# Shaping a helical minibinder against FlgB

The starting design was a 69-residue minibinder that laid its second and third helices against a largely helical surface of FlgB, a flagellar biosynthesis protein from Gammaproteobacteria. All structures and outcomes described here were computed predictions, with no experimental test behind them.

Target sequence: MKYPNAQILIFAKQPIPGEVKTRLIPAIGVTSATDLHCAMTRRVAAMLSAAALAPFRFAVSGDVNDPLFAERDGSLPPTTQIGEDLGERMLNAATRAFEAKQKPSEATVEYVVIVGADCPSLAPNHVQETLESLASGIEVVFVPADDGGYVLVGMSRVFAAMFQDIVWGTSEVLQVSLNKLSKMGVSTRCLSPLWDVDTEEDLLKLAWLEQPLEW

Starting binder: NDDEDENVDYEKMSKEELKKMAKKKARQIVQMLDILAKLGGFRGASSKLIETFLKKVARFVEVLKLIAQ

Modelled complex:
Amino acid sequence: MKYPNAQILIFAKQPIPGEVKTRLIPAIGVTSATDLHCAMTRRVAAMLSAAALAPFRFAVSGDVNDPLFAERDGSLPPTTQIGEDLGERMLNAATRAFEAKQKPSEATVEYVVIVGADCPSLAPNHVQETLESLASGIEVVFVPADDGGYVLVGMSRVFAAMFQDIVWGTSEVLQVSLNKLSKMGVSTRCLSPLWDVDTEEDLLKLAWLEQPLEW
Amino acid sequence: NDDEDENVDYEKMSKEELKKMAKKKARQIVQMLDILAKLGGFRGASSKLIETFLKKVARFVEVLKLIAQ
């Protein structure tokens, strides 16, 4: 494992039909929207497990005992997201990760990387480049999404401001976070953008995957 | 956006590069057709999604014409 001093958090919802990918339900139905959510979540987790770059875990909205979050090679036990909005939930999860010890004989967590569950093109090279940038002294790394947010944020310590007073789900999310970090003198890097799947318009992007997603 | 078709100058590509691109675009078009089927075909898909698909088909045809020269 190349970065035993890092921890990767997959932010994922429990796959309750009618409560995931709800913007896709009118187009593909409840069952297909739920199956797509599970398929994308499994794809991201399988990638992290196979890449073996760092320990990872699910940060779950919902029941941590759901079979979707079952143990995989390289996984730590899932945790529950805590907070009233996405920003608070990410802030709490990152803070807990920096404070946690994995095992008594293992390294302290020096880097935390949060990834979404709905970016099925997320690959080992994106995570590795994030960790290399953090190790080189960049304090916060983003992989932008094409909708104005991000699918990955890596950090060497917690900067609460980048998660606070954000109107989540808007095209301004990344820029507002970057502006706040810039005002604090925090070094940042944005990698090449990826895409996530949220609306009908995003569905054809699944055709860009090297390995087709079954759902 | 991972779609780089907008920035590619196909006329500068070799025939072997064009053939590789054509194979990639053909696979992508088949995957798009599978997705459109889940939406109920062209009747079920939004007009913006159909436009995106048709643009991909048009780029694929452009590559095929260059190969055929």
């Amino acid at each position: 494992m190349k970065y035993p001093n890092a921890q990767i958090l997959i932010f994922a919802k429990q796959p309750i039909p009618g409560e995931v990918k709800t913007r896709l339900i009118p187009a593909i139905g409840v069952t297909s929207a739920t199956d797509l959510h599970c398929a994308m979540t499994r794809r991201v987790a399988a990638m992290l497990s196979a890449a073996a770059l760092a320990p990872f875990r699910f940060a779950v909205s919902g029941d941590v005992n759901d079979p979707l979050f079952a143990e995989r090679d390289g996984s730590l036990p899932p945790t529950t997201q805590i907070g009233e909005d996405l920003g608070e939930r990410m802030l709490n999860a990152a803070t807990r990760a920096f404070e946690a010890k994995q095992k008594p004989s293992e390294a302290t967590v020096e880097y935390v990387v949060i990834v979404g569950a709905d970016c099925p093109s997320l690959a080992p090279n994106h995570v590795q480049e994030t960790l290399e940038s953090l190790a080189s002294g960049i304090e916060v790394v983003f992989v932008p999404a094409d909708d104005g947010g991000y699918v990955l944020v890596g950090m060497s310590r917690v900067f609460a401001a980048m998660f606070q007073d954000i109107v989540w789900g808007t095209s301004e999310v990344l820029q507002v976070s970057l502006n706040k970090l810039s005002k604090m003198g925090v070094s940042t890097r944005c990698l090449s953008p990826l895409w996530d799947v949220d609306t009908e318009e995003d569905l054809l992007k699944l055709a860009w995957l090297e390995q087709p997603l079954e759902w | 956006n991972d779609d780089e078709d907008e920035n590619v100058d196909y006329e500068k590509m070799s025939k072997e590069e064009l053939k590789k691109m054509a194979k990639k675009k053909a696979r992508q078009i088949v995957q798009m057709l599978d997705i459109l089927a889940k939406l109920g075909g062209f009747r079920g898909a939004s007009s913006k999604l159909i436009e995106t698909f048709l643009k991909k088909v048009a780029r694929f045809v452009e590559v095929l014409k260059l190969i055929a020269q």

Along binder helix 2, Gln28, Gln31, Met32 and Ile35 covered a nonpolar patch formed by target Leu203, Leu204, Ala207 and Pro212. Farther along, Lys38 met target Trp215, and Leu39 reached target Ala27 and Ile28. Ser46 in the following loop and Lys48 in helix 3 faced target Glu200 and Glu201, respectively, while binder Leu49 and Thr52 rested on target Leu204. Lys56 and the binder's N-terminus lay against target Trp208.

## Helix 2 and the adjoining loop

The first variant applied Lys38→Leu + Ser46→His to the starting design, which served as the baseline. Lys38 had rested on target Trp215 and hydrogen-bonded to its backbone, while the backbone of Ser46 had bonded to target Glu200. The pair weakened predicted affinity. His46 kept the backbone bond, and Leu38 touched target Ile28 and Trp215 but made no hydrogen bond. That loss was a plausible cause, although the two mutations were not separated.

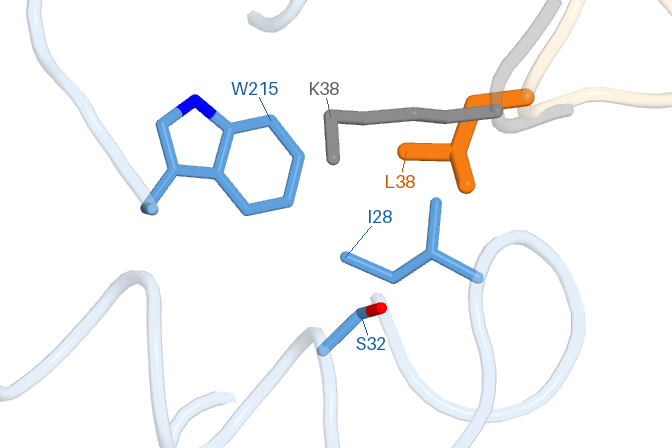
Lys38→Leu is shown with the old side chain in gray, the new one in orange, and target Ile28, Ser32 and Trp215 in blue. Here and below, any dashes link polar atoms that lie close in one sampled model; only those that persist from model to model count as bonds in the text.

Lys38→Pro replaced the same partner of target Trp215. Following this mutation, modelled binding was reduced. Proline made no lasting contact with the target, binder Gln31 lost target Pro212, and binder Leu39 lost target Glu200 and Leu203. Proline lacks the amide hydrogen used in helical bonding, so distortion of helix 2 may have spread the damage.

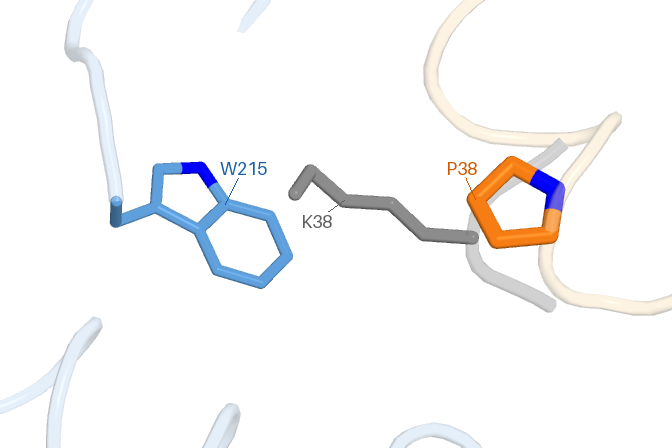
Lys38→Pro is shown beside target Trp215.

Leu36→Trp + Ala45→Lys enlarged two residues that had only grazed target Leu204 and Glu200, respectively. According to the structural model, the pair decreased binding. The binder could not be placed reliably, so no contacts were available to explain the result.

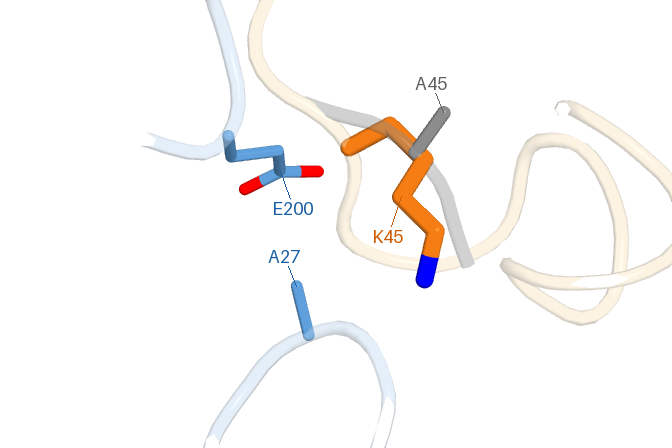
Ala45→Lys is shown with target Ala27 and Glu200.

Ser46→Ala + Leu49→Tyr changed the loop residue bonded to target Glu200 and a helix 3 leucine lying across target Glu200, Glu201 and Leu204. For this pair, the model expected binding to fall. Ala46 had no stable contact, and Tyr49 retained only Leu204. Since alanine can form the same backbone bond as serine, the loop had probably shifted, through either mutation or both.

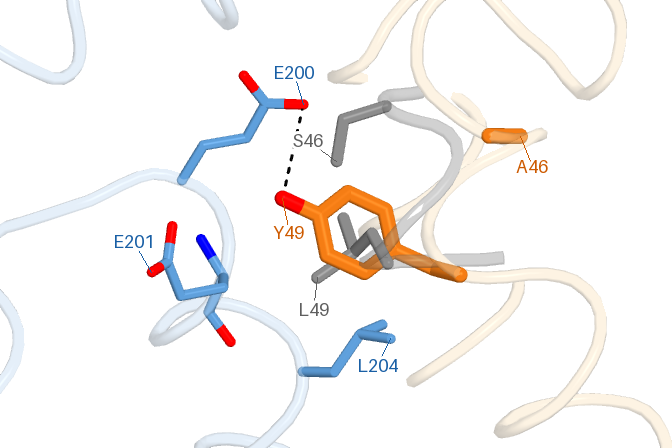
Ser46→Ala + Leu49→Tyr is shown with target Glu200, Glu201 and Leu204.

Ile35→Leu exchanged isomers where helix 2 pressed against target Leu203 and Leu204. The mutation was predicted to weaken affinity and left the binder's placement uncertain. The two residues are alike in size and hydrophobicity, which suggested that isoleucine's shape, branched next to the backbone, mattered here.

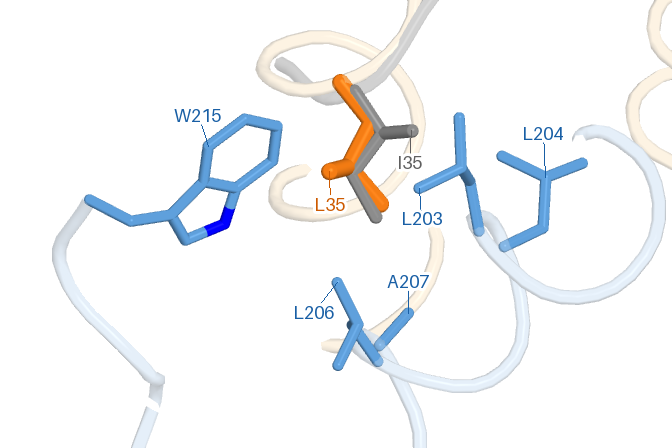
Ile35→Leu is shown among target Leu203, Leu204, Leu206, Ala207 and Trp215.

Gln31→Glu put a negative charge on a side chain that touched target Ala207 and Pro212. Afterward, computed binding was essentially unaltered, and the baseline kept glutamine. Glutamate reached the same partners, suggesting that the contact depended on the carbon skeleton the two residues share.

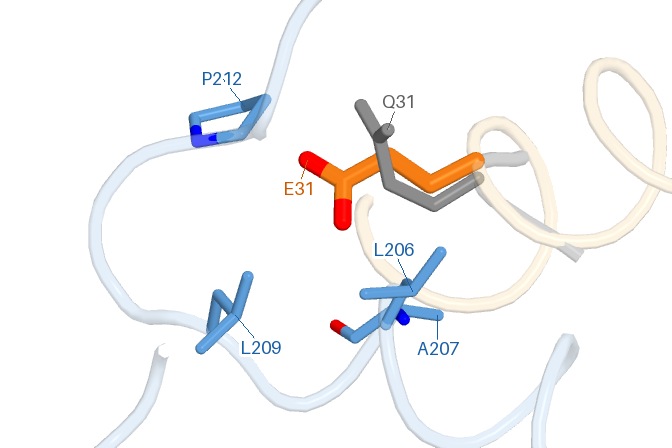
Gln31→Glu is shown with target Leu206, Ala207, Leu209 and Pro212.

Lys38→Ala trimmed the side chain that lay on target Trp215 to a methyl group. In the structural model, this decreased binding. Ala38 no longer held any contact with the target. Because alanine suits helices well, the likely cause was the loss of lysine's packing and hydrogen bond.

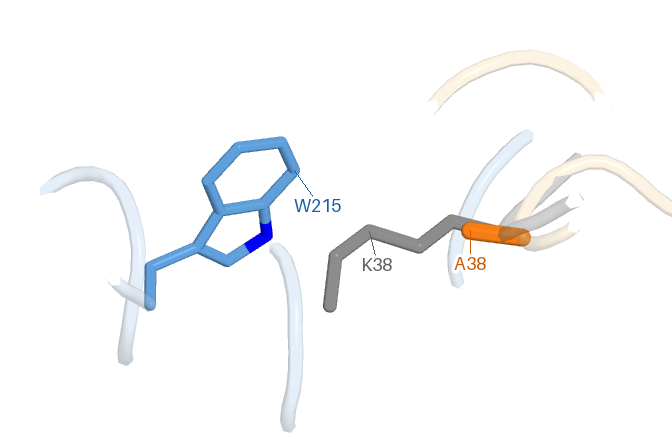
Lys38→Ala is shown next to target Trp215.

Leu36→Arg + Lys38→Arg replaced the leucine that brushed target Leu204 and the lysine bonded to target Trp215. Here binding was expected to fall sharply, and no dependable arrangement of the complex emerged. A charge at position 36 may have disturbed the binder's own packing, or arginine's broad tip may have fitted poorly at position 38, but neither effect was isolated.

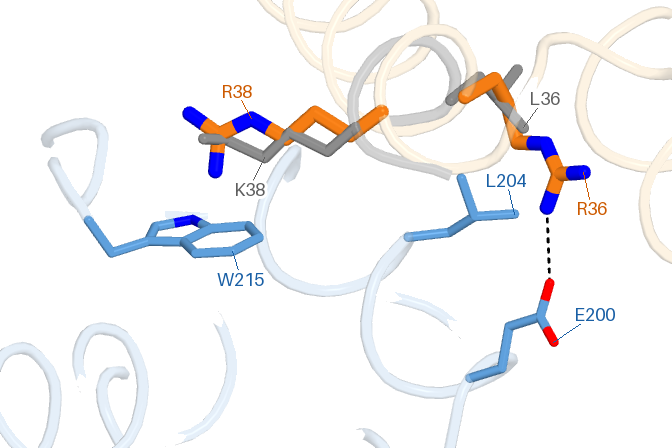
Leu36→Arg + Lys38→Arg is shown with target Glu200, Leu204 and Trp215.

## The flanks at target Trp208 and Glu200

Lys56→Arg, again made on the starting design, changed the helix 3 residue lying against target Trp208. It left predicted affinity about as it was and was not retained. Arginine rested on the same tryptophan, and one long, positive side chain apparently served as well as the other.

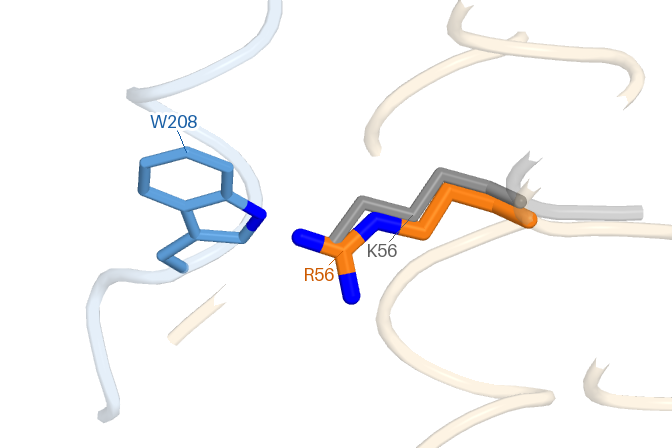
Lys56→Arg is shown against target Trp208.

Leu39→Arg altered a helix 2 residue nestled among target Ala27, Ile28, Glu200 and Leu203. Following the exchange, predicted binding was reduced. Arginine still touched Ala27 and Ile28, hydrogen-bonded to the Ala27 backbone and formed a salt bridge with Glu200, to which binder Ser46 also gained a hydrogen bond. However, position 39 lost Leu203, and binder Leu49 lost target Glu201. Polar groups must shed water to pair up, so the new bonds probably did not repay the lost nonpolar packing.

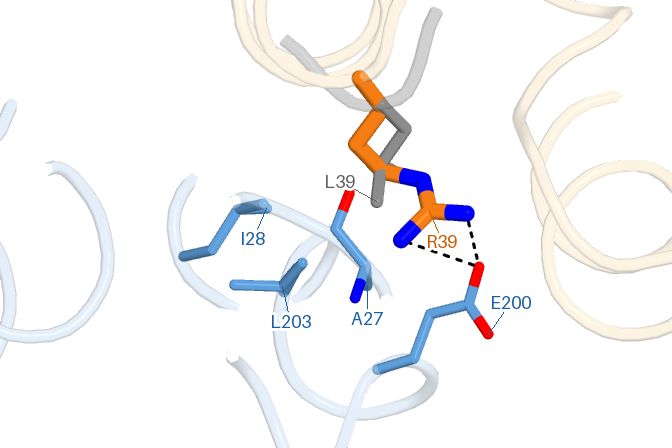
Leu39→Arg is shown among target Ala27, Ile28, Glu200 and Leu203.

Gln31→Met + Lys56→Phe placed nonpolar side chains where glutamine had touched target Ala207 and Pro212 and lysine had touched target Trp208. According to the structural model, the pair increased binding, and it became the baseline. Both positions kept their partners, and binder Met32 now reached Trp208 too. Methionine plausibly suited its nonpolar neighbors, and phenylalanine the aromatic ring, but neither could be credited alone.

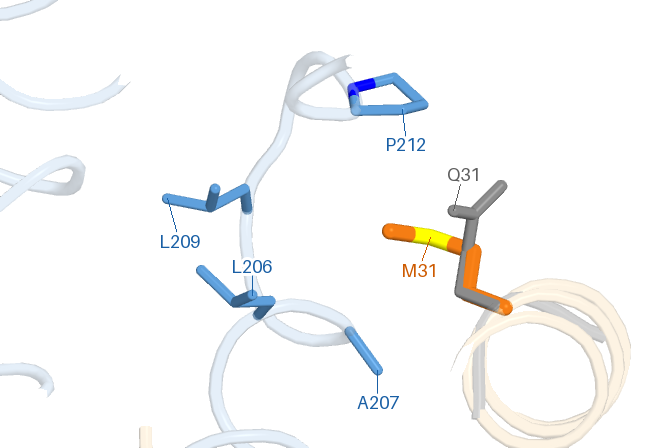
Gln31→Met is shown with target Leu206, Ala207, Leu209 and Pro212.

Asp2→Asn neutralized a helix 1 residue that, in this baseline, sat near the like charge of target Asp146. The model expected binding to hold roughly level, and the mutation was not carried forward. Asn2 only skimmed target Trp208. Any repulsion it relieved was probably weak, as is common where water screens charges.

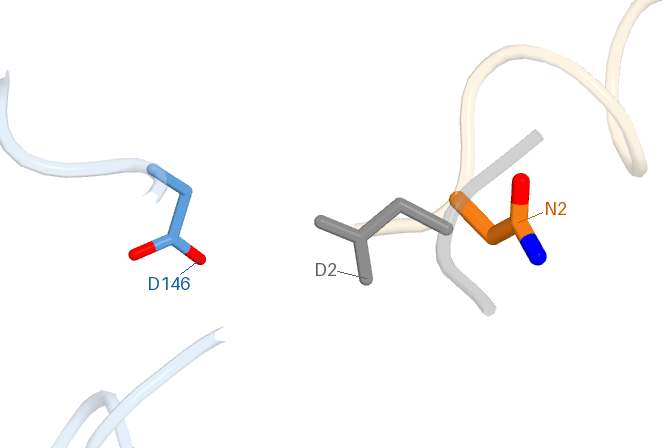
Asp2→Asn is shown near target Asp146.

## On and beside the contact faces of helices 2 and 3

Leu36→Ile changed a helix 2 residue that by now had no persistent contact with the target. It improved predicted affinity and joined the baseline. Ile36 made no lasting contact either, and binder Leu49 lost target Glu201, so the contacts did not explain the gain. An effect on the binder's own packing was possible, and would fit the poorer predictions for the paired variants with bulky tryptophan or charged arginine here.

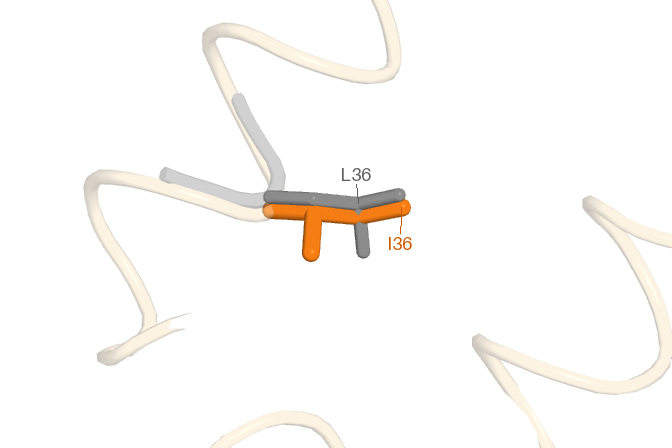
Leu36→Ile is shown with no target residue near enough to draw.

Met31→Val shortened the side chain facing target Ala207 and Pro212. Following this mutation, modelled binding was enhanced, and valine passed into the baseline. It touched the same target residues. Glutamine, glutamate and methionine are all longer and more flexible, so valine may have fitted the patch more snugly while giving up less freedom of motion.

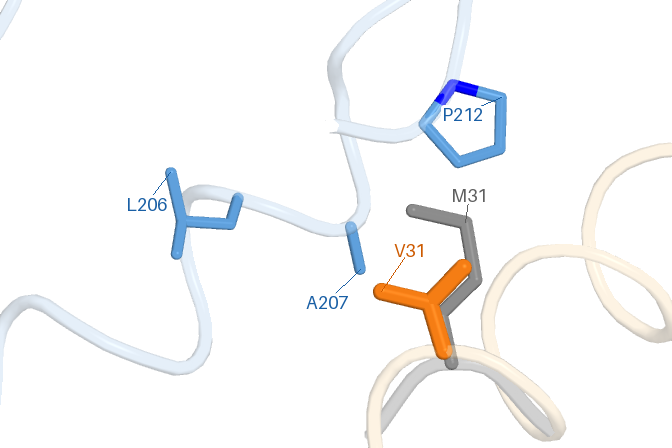
Met31→Val is shown with target Leu206, Ala207 and Pro212.

Leu49→Gln + Lys65→Ser changed two helix 3 residues, of which the leucine touched target Glu200 and Leu204 and the lysine had no regular target partner. The structural model indicated decreased binding. Gln49 kept Leu204 and hydrogen-bonded to the Glu200 backbone, but binder Ser46 lost its hydrogen bonds to that glutamate. Ser65 remained out of steady contact, making position 49 the likelier, though unproven, cause.

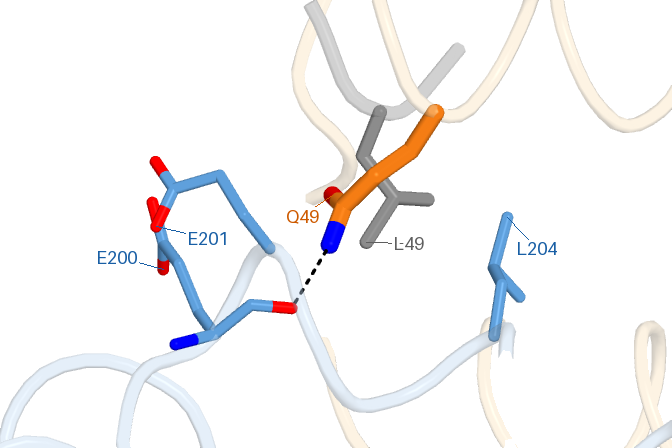
Leu49→Gln is shown with target Glu200, Glu201 and Leu204.

Gln28→Leu replaced a helix 2 residue that, in this baseline, lay against target Ala207 and hydrogen-bonded to its backbone. For this mutation, the model expected binding to drop. Leucine touched target Ala207 and Trp208 but could not form the bond, while binder Val31 lost target Pro212 and binder Met32 lost Trp208. The glutamine had probably helped hold its neighbors in register.

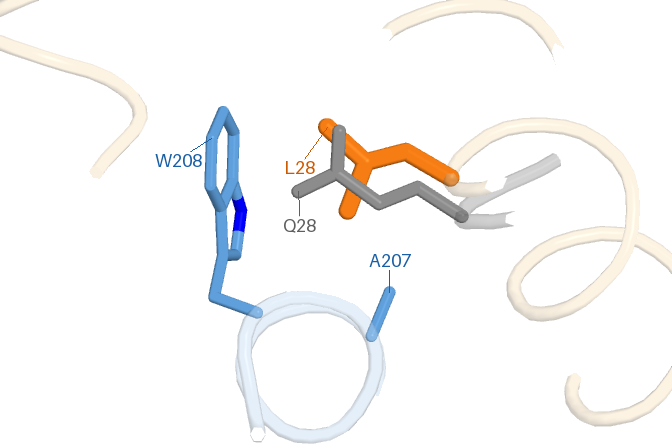
Gln28→Leu is shown beside target Ala207 and Trp208.

Ile50→Val removed a methyl group from a helix 3 residue with no sustained target contact. Predicted affinity stayed much the same, and the baseline kept isoleucine. Valine did not engage the target either, and the binder seemingly tolerated the small loss of volume.

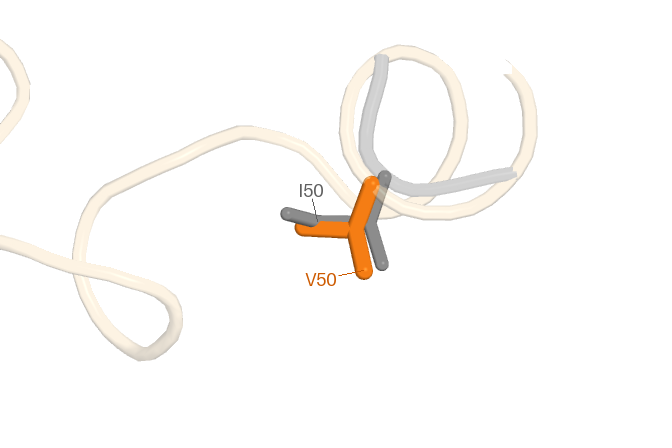
Ile50→Val is shown without target residues, none being close enough to draw.

## What the FlgB surface asks of a binder

The best design carried Gln31→Val + Leu36→Ile + Lys56→Phe. It was predicted to bind far better than the starting design, and its interface was modelled with confidence.

Final binder: NDDEDENVDYEKMSKEELKKMAKKKARQIVVMLDIIAKLGGFRGASSKLIETFLKFVARFVEVLKLIAQ

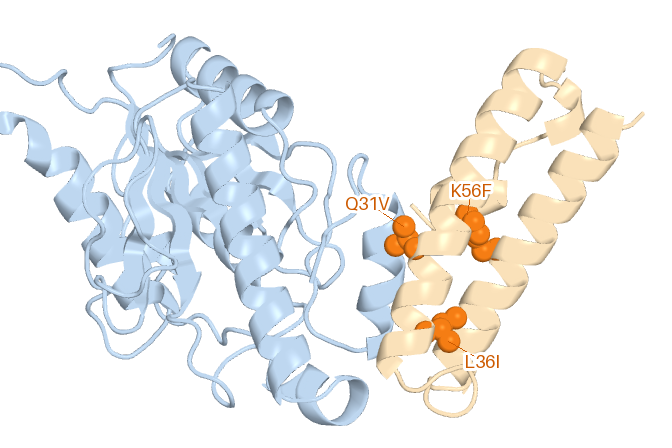
The final complex is shown with the target in pale blue, the binder in pale orange, and side chains that differ from the start as orange spheres.

The predictions favored a closely fitted nonpolar center. Binder Met32, Ile35, Leu39 and Leu49, assisted by Thr52, covered the target helix around Leu203 and Leu204, with Leu39 also bridging to target Ala27 and Ile28. Compact valine was preferred at binder position 31, against target Ala207 and Pro212. Phenylalanine at position 56 lay on target Trp208, although its contribution was never isolated. Isoleucine was favored at position 36 without steadily touching the target.

Around that center, the predictions favored keeping polar residues with specific hydrogen bonds: binder Gln28 to the backbone of target Ala207, binder Lys38 to the backbone of target Trp215 and, on less direct evidence, binder Ser46 to target Glu200. They argued against trading these for nonpolar side chains, putting proline at position 38, or swapping Ile35 even for leucine. Variants with tryptophan or arginine at position 36, or tyrosine at 49, also fared poorly, though each carried a second mutation. Variants with polar replacements for Leu39 or Leu49 gained new bonds yet lost predicted affinity, so a new interaction had to be weighed against the packing and bonds it displaced.